Editing a minibinder against a blue copper domain protein

The target was a blue (type 1) copper domain-containing protein from Pseudomonadota.

Target sequence: MNRIIPLVILVLFSTNGFSAASHSQLEHDFGKPGDADKVSRIIKLTQVDNMFLPAEVTVTEGETVRFVVKNGGNHKHEMLISSMAELKKAANMRRMYPDKEHTEAYLLQLEPGEQKELVWQFSTAGTVDFACPLPGHFKKMRGKIIVEKK

Starting binder sequence: MTRAEKLKDKYNISDKDFPEIVELLQDMFEMLQDEGIDLSQEGEKSFGKIVVKDEIDFDGDEDKMERYFSFVDELLS

Here is the predicted structure of the unmutated complex.
């Protein structure tokens, strides 16, 4: 009975607080790994405790971008580009298993002072989310990539 | 009023934080289901409070945090 109550409450919240269309809204194409030979732009991102600088960047539909990410903070940070639903799941998995090695494809993990790169291709105009899904970081450490139509 | 809205009032959950907590718990249960993780009711309450502690700004207000934890405990009962 009690395990069912939270699920029923969550369903009721979804039907009462959100339309089914809003909950099931089509995920935007957040892109895919890019070919390093086709990079047209380099975008630098700096991590501090606990944000990305800048937290919003603009790219063009069809571009392949090299993100150069420097952790300028005093704590470990991550960068993951995905759907918001998958980012939320990644954050909860890190809360559940804080000592587990996290193996999302194309995850960047940066210790203080490290710099790493991510090559990404954007094929669909829209807004693409990225974040650090580490516990205590995720709420405030998010960013957006605005993909403009060509 | 829904049960969650009655509990919002009982525990004086702010208008800003209430929808955020609901979404956080929904996201938590979606992950548990997707990953096939079967927690006891106590496990769900405990993990739900970890999620809320991480995502809601308490600014060191331990009385607010305890009140919000009591809300989570009763909501997930």

Every structure and binding outcome described here was computed, and none was measured.

The first trial applied p.Leu39Ala/p.Glu55Gly to the starting design, and predicted binding was weaker. Glu55, in the binder's third helix, had packed against target Arg95 and Lys139 and formed a salt bridge with Arg95. Glycine kept only a backbone hydrogen bond to Lys139. In a binder loop, Ala39 lost leucine's light contacts with target Arg3 and Met96, and the binder shifted. Trimming two side chains probably cost useful packing, though neither edit was tested alone.

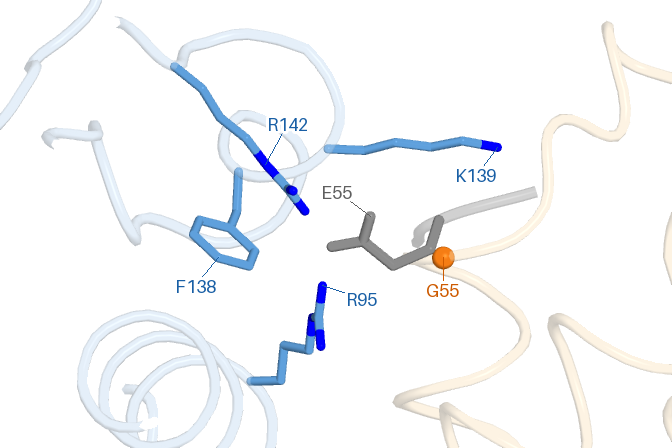
The p.Glu55Gly edit, with the old side chain in gray, the new residue in orange, and target Arg95, Phe138, Lys139 and Arg142 in blue. The close-ups each come from a single predicted structure, whose polar contacts are dashed; the text follows the consensus of the predictions, so the two can differ.

With p.Gln41Thr/p.Phe47Trp, the binder greatly underperformed the starting design in silico. Both positions lay in its third helix, where Gln41 had grazed target Arg3 and Phe47 had rested against target Arg95 and Met96. The variant could not be placed reliably on the target, so its contacts were unknown. Tryptophan preserved the aromatic character, but its larger ring may have fitted poorly.

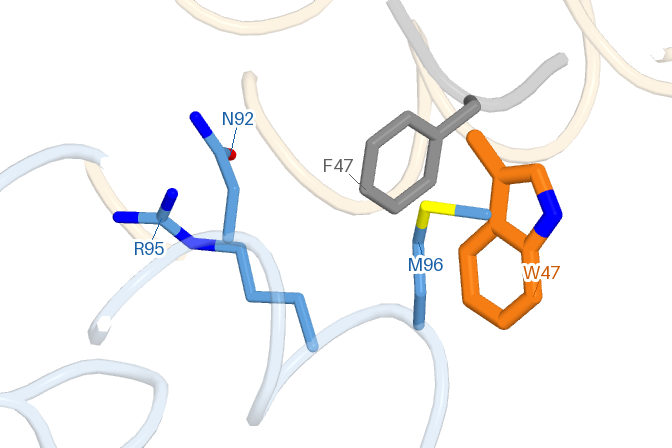
The p.Phe47Trp edit beside target Asn92, Arg95 and Met96.

At the same positions, p.Gln41Tyr/p.Phe47Gln made the modelled interaction weaker than that of the starting design. Again no dependable arrangement emerged. A phenyl ring can lie against methionine and the hydrocarbon stretch of arginine, and polar glutamine was plausibly a poor substitute, although the binder's new Tyr41 may have contributed.

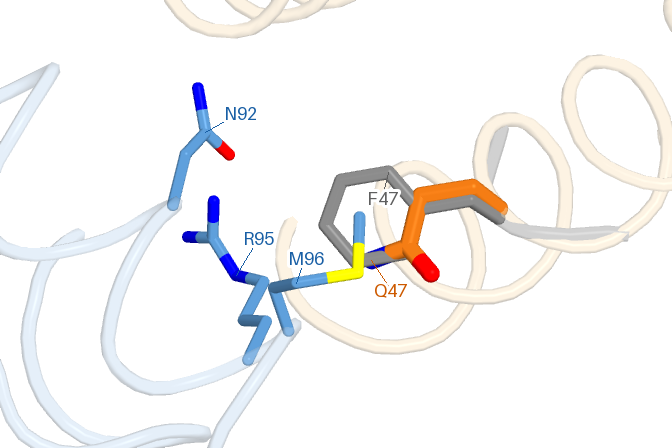
The p.Phe47Gln edit, overlaid on the earlier pose, with target Asn92, Arg95 and Met96.

The pair p.Glu23Trp/p.Phe47Thr was predicted to be severely damaging to the starting design. It removed the second-helix acid that had paired with target Lys88, along with the ring that had covered target Arg95 and Met96, and the binder's position became uncertain. All three replacements of binder Phe47 had accompanied losses, suggesting that phenylalanine suited this spot, though each came with another edit.

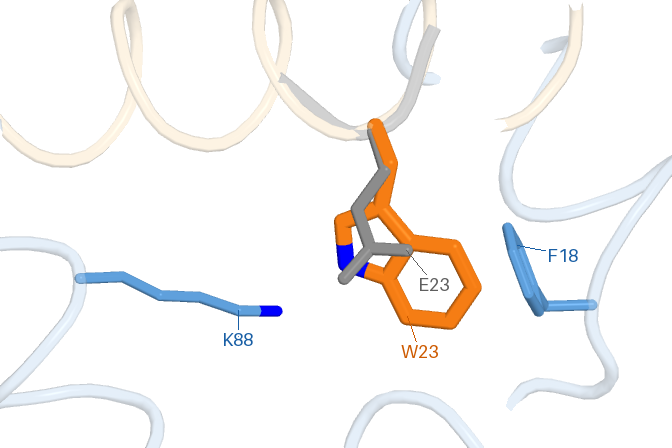
The p.Glu23Trp edit, overlaid on the earlier pose, with target Phe18 and Lys88.

Next came p.Met31Phe/p.Ser77Trp, for which predicted binding was far weaker than at the start. Met31, in the binder's second helix, had nestled among target Lys89, Asn92, Met93 and Met96, while the binder's last residue, Ser77, had only brushed target Ile5. Without a trustworthy model of the complex, neither enlarged side chain could be singled out.

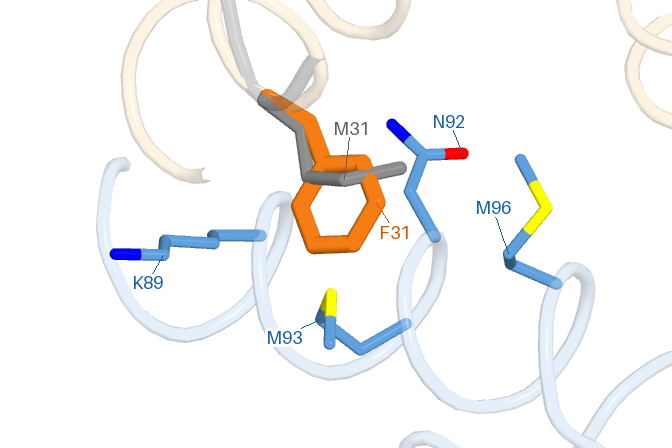
The p.Met31Phe edit, overlaid on the earlier pose, with target Lys89, Asn92, Met93 and Met96.

The variant p.Arg3Glu/p.Met31Phe outperformed the starting design in silico and became the best design so far. Binder Phe31 packed against target Asn92, Met93 and Met96, a reasonable setting for a ring because methionines interact well with aromatic groups. Position 3, in the binder's first helix, had no lasting target contact before or after. Since Phe31 appeared in both this trial and the previous one, the contrast pointed to its companions: Trp77 may have hurt, Glu3 may have helped indirectly, or both. The two edits were carried forward.

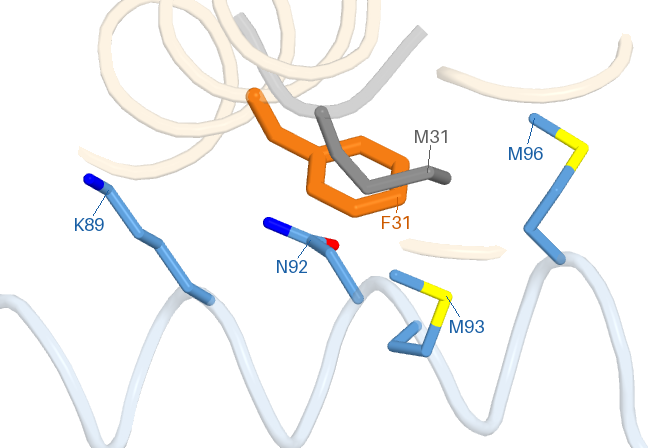
The p.Met31Phe edit among target Lys89, Asn92, Met93 and Met96.

Adding p.Phe29Leu/p.Glu55Trp made the modelled interaction stronger, and both edits joined the best design so far. Binder Phe29, in the second helix, had touched target Val8, whereas Leu29 found no regular partner. Binder Trp55 packed against target Lys139 but gave up glutamate's other contacts, including salt bridges with target Arg95 and Arg142. The binder moved, and its Asp54 now met target Pro135 and hydrogen-bonded to the backbone of Gly136. This new seating may have outweighed the lost charge pairs, a reminder that an edit can act through its neighbours.

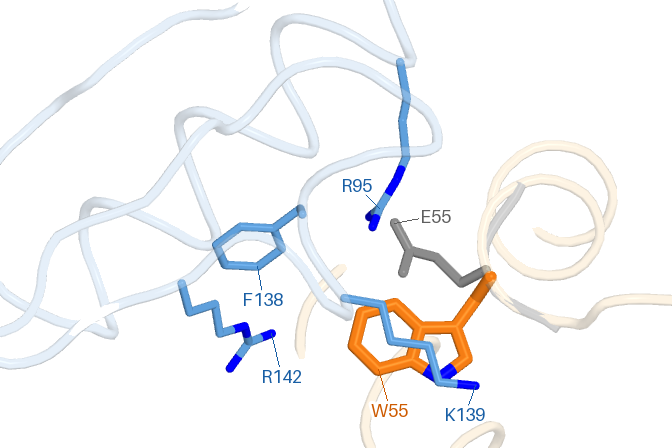
The p.Glu55Trp edit in the new pose, with target Arg95, Phe138, Lys139 and Arg142.

For p.Glu5Gly/p.Glu20Arg, predicted binding was much weaker than for the best design so far. Glu20, in the binder's second helix, had formed a salt bridge with target Lys139, which arginine would be expected to repel. Binder Glu5 had no regular target contact, but glycine could have loosened the first helix. Both explanations remained inferences, as the variant had no reliable placement.

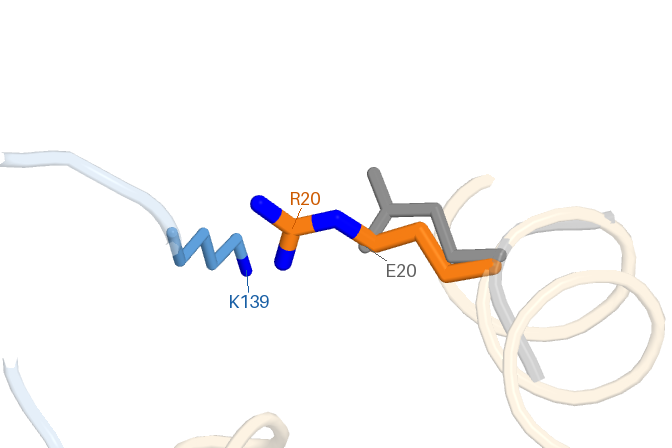
The p.Glu20Arg edit, overlaid on the earlier pose, with target Lys139.

The edits p.Thr2Glu/p.Ile50Glu were predicted to be tolerated, leaving the outcome about level with the best design so far. Neither original residue had engaged the target consistently. After a shift in position, Glu2 near the binder's amino terminus skimmed target Pro6, and Glu50 in its third helix skimmed target Arg95. Placing an acid near arginine produced no salt bridge here, and the edits were not kept.

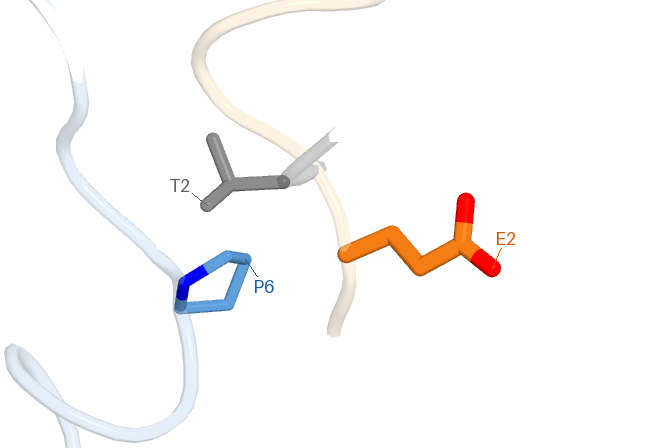
The p.Thr2Glu edit in the new pose, with target Pro6.

A trial of p.Phe31Trp/p.Ile37Tyr underperformed the best design so far by a wide margin in silico. Binder Phe31 had lain against target Asn92, Met93 and Met96, and binder Ile37, in a loop, against target Tyr97. The prediction gave no clear placement for the variant. Two bulkier rings may have crowded this face of the target helix.

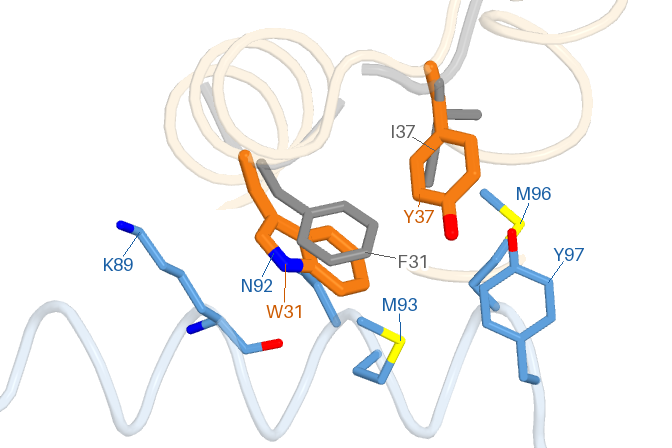
The p.Phe31Trp/p.Ile37Tyr edits, overlaid on the earlier pose, with target Lys89, Asn92, Met93, Met96 and Tyr97.

With p.Gln33Asn/p.Glu35Ala, the modelled interaction became far weaker than in the best design so far. In the binder's second helix, Gln33 had lacked a stable target partner, while Glu35 had leaned on target Met93. Glutamate can pack through its methylene groups, and alanine may have been too short to do the same. The variant's position was unresolved, however, and that contact alone hardly explained so large a loss.

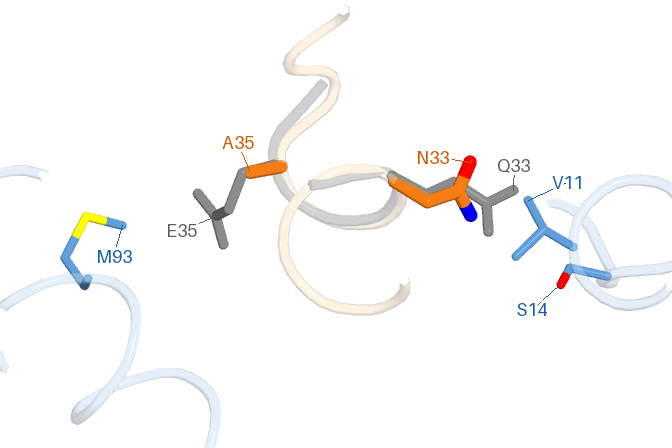
The p.Gln33Asn/p.Glu35Ala edits, overlaid on the earlier pose, with target Val11, Ser14 and Met93.

In the same helix, p.Gln33Thr/p.Asp34Tyr left predicted binding essentially unchanged, and the best design so far stood. Binder position 33 still made no lasting target contact. At binder position 34, a salt bridge with target Lys89 gave way to tyrosine packing against that lysine as the binder shifted. One kind of contact may have roughly compensated for the other.

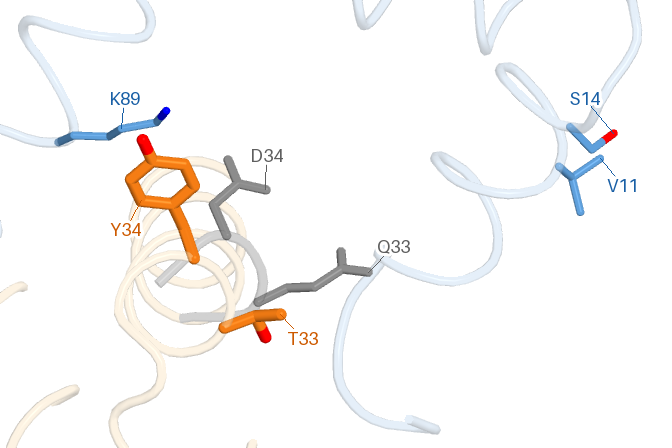
The p.Gln33Thr/p.Asp34Tyr edits with target Val11, Ser14 and Lys89.

The combination p.Glu23Lys/p.Asp27Glu was predicted to be highly damaging to the best design so far. Both original acids, a turn apart on the binder's second helix, had formed salt bridges with target Lys88. Glu27 preserved its bridge and packing, but Lys23 brought a positive charge close to that lysine. Binder Glu35 also exchanged packing on target Met93 for a salt bridge with Lys89. Repulsion at position 23 was the likeliest cause, although it was not isolated.

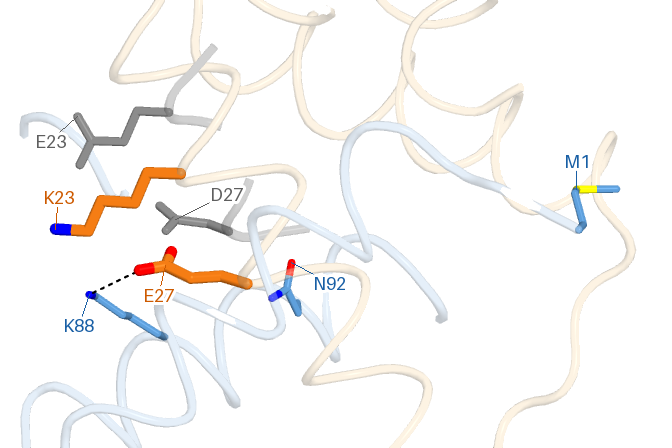
The p.Glu23Lys/p.Asp27Glu edits with target Met1, Lys88 and Asn92.

After p.Asp27Trp/p.Trp55Gln, predicted binding was far weaker than for the best design so far. Binder Trp27 packed against target Ala85 and Lys88 but could not retain aspartate's salt bridge. Binder Gln55 stayed against target Lys139 and added a hydrogen bond to Arg142. As the binder moved, its Glu20 lost the bridge to target Lys139, while its Glu35 and Asp57 gained bridges to target Lys89 and Lys139, respectively. These new contacts apparently did not make up for what had been removed.

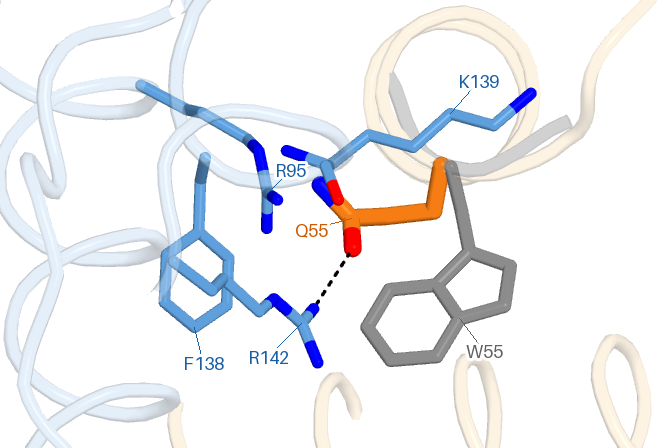
The p.Trp55Gln edit in the new pose, with target Arg95, Phe138, Lys139 and Arg142.

The variant p.Glu5Ala/p.Phe18His heavily underperformed the best design so far in silico. Neither Glu5 in the binder's first helix nor Phe18 in its second had held a target contact, and the variant could not be positioned with confidence. Contacts therefore offered no explanation. One possibility was that Phe18 supported the binder's own fold in a way the more polar histidine could not.

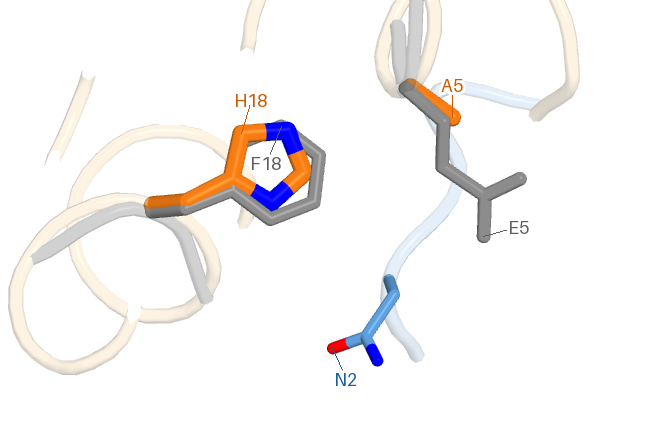
The p.Glu5Ala/p.Phe18His edits, overlaid on the earlier pose, with target Asn2.

Introducing p.Leu24Gln/p.Met28His into the best design so far made the modelled interaction much weaker. On the binder's second helix, Leu24 had made only glancing contact with target Arg95, and Met28 with target Asn92. No convincing complex emerged once both were polar. These hydrophobic residues may have mattered more for holding the helix in place than their light target contacts suggested.

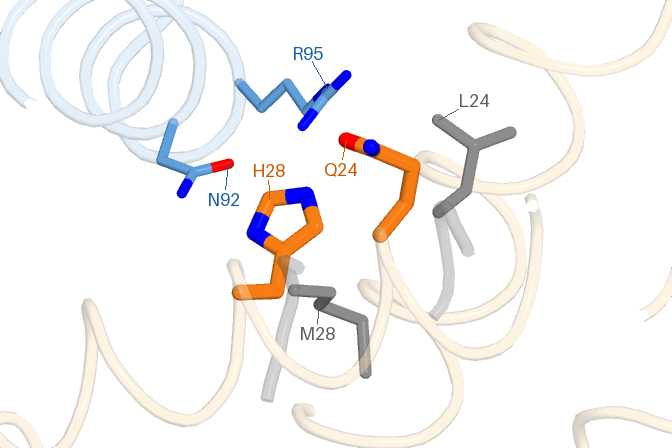
The p.Leu24Gln/p.Met28His edits with target Asn92 and Arg95.

The edits p.Glu3Leu/p.Glu44Leu were predicted to be strongly advantageous, and both were carried into the best design so far. Neither glutamate had contacted the target consistently. Leu3, in the binder's first helix, now brushed target Leu12, and Leu44, in its third, brushed target Ile5. Such light contacts seemed insufficient to explain the large gain, but the binder also shifted, and in the resulting model its Leu29 lay against target Ile9 and Phe13. Replacing charges with leucines may have helped it accommodate the target's hydrophobic amino-terminal helix.

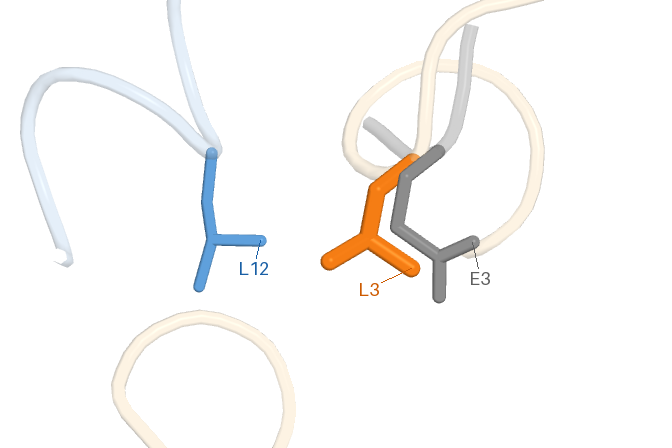
The p.Glu3Leu edit in the new pose, with target Leu12.

Made from that design, p.Asp27Ser/p.Leu29Phe underperformed it in silico. Binder Ser27 hydrogen-bonded to target Asn92 in place of aspartate's packing and salt bridge with Lys88. Restoring phenylalanine at binder position 29 lost the contacts with target Ile9 and Phe13. Either loss could have been responsible, and new contacts from binder Ile37 to target Tyr97 and from binder Asp57 to target Lys140 apparently did not compensate.

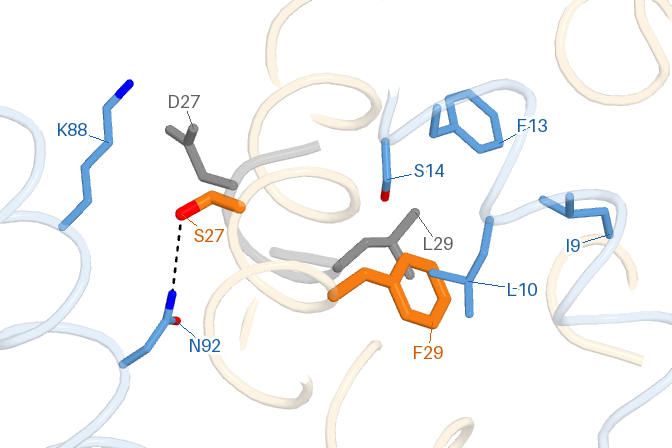
The p.Asp27Ser/p.Leu29Phe edits with target Ile9, Phe13, Lys88 and Asn92.

With p.Glu30Tyr/p.Trp55Gln, predicted binding was weaker than for the best design so far. Tyr30, in the binder's second helix, reached target His23 where glutamate had had no regular partner. Binder Gln55 retained the contacts with target Lys139 and added hydrogen bonds to its backbone and to Arg95. Elsewhere, among other changes, binder Glu20 lost its salt bridge to target Lys139. Both variants containing Gln55 lost this bridge, hinting that tryptophan helped maintain the arrangement, although neither tested glutamine alone.

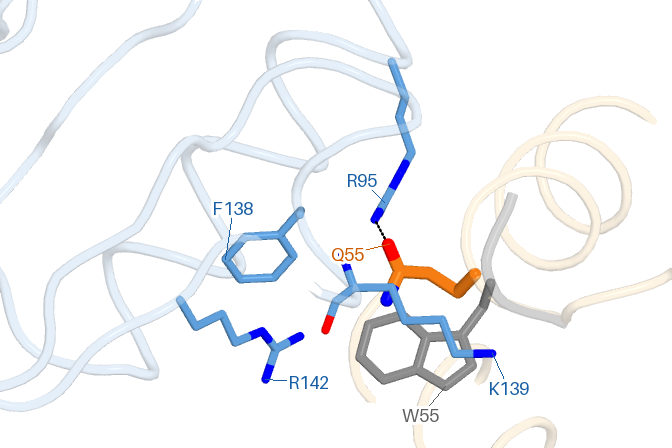
The p.Trp55Gln edit with target Arg95, Phe138, Lys139 and Arg142.

The best design overall carried p.Arg3Leu/p.Phe29Leu/p.Met31Phe/p.Glu44Leu/p.Glu55Trp relative to the start. Its predicted binding was far stronger, and its interface was modelled with confidence.

Final binder sequence: MTLAEKLKDKYNISDKDFPEIVELLQDMLEFLQDEGIDLSQEGLKSFGKIVVKDWIDFDGDEDKMERYFSFVDELLS

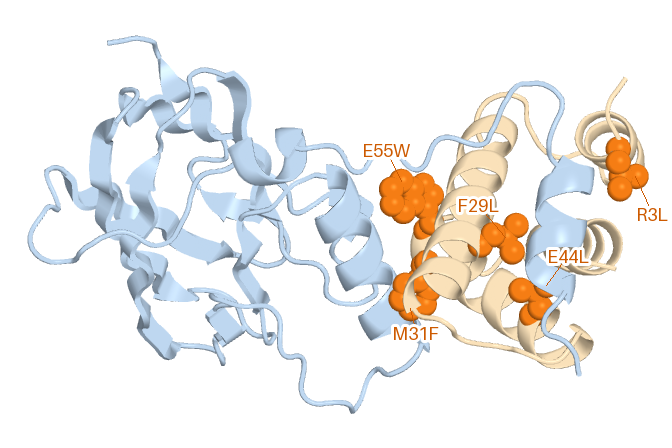
The whole final complex, with the target in pale blue, the binder in pale orange, and side chains that differ from the start as orange spheres.

Taken together, the predictions favored hydrophobic packing bordered by acids facing the target's basic residues. Binder Phe31 covered target Lys89, Asn92, Met93 and Met96, with binder Glu35 and Ile37 alongside, while binder Phe47 and Val51 lay against target Arg95. Binder Glu23 and Asp27 paired with target Lys88, binder Glu20 with target Lys139, and binder Asp54 with target Arg95. The favored combinations also placed tryptophan at binder position 55, against target Lys139, and leucines at binder positions 3, 29 and 44, toward the target's amino-terminal helix. Binder positions 2, 34 and 50 appeared more permissive.

The predictions disfavored variants that reversed or removed the charges at binder positions 20, 23 and 27, replaced Phe47, enlarged positions 31 and 37 together, shortened Glu35, put glycine or glutamine at 55, or made positions 18, 24 and 28 polar. Because every trial paired two edits, these preferences were firmer for combinations than for single residues, and an added hydrogen bond or salt bridge did not by itself ensure stronger predicted binding.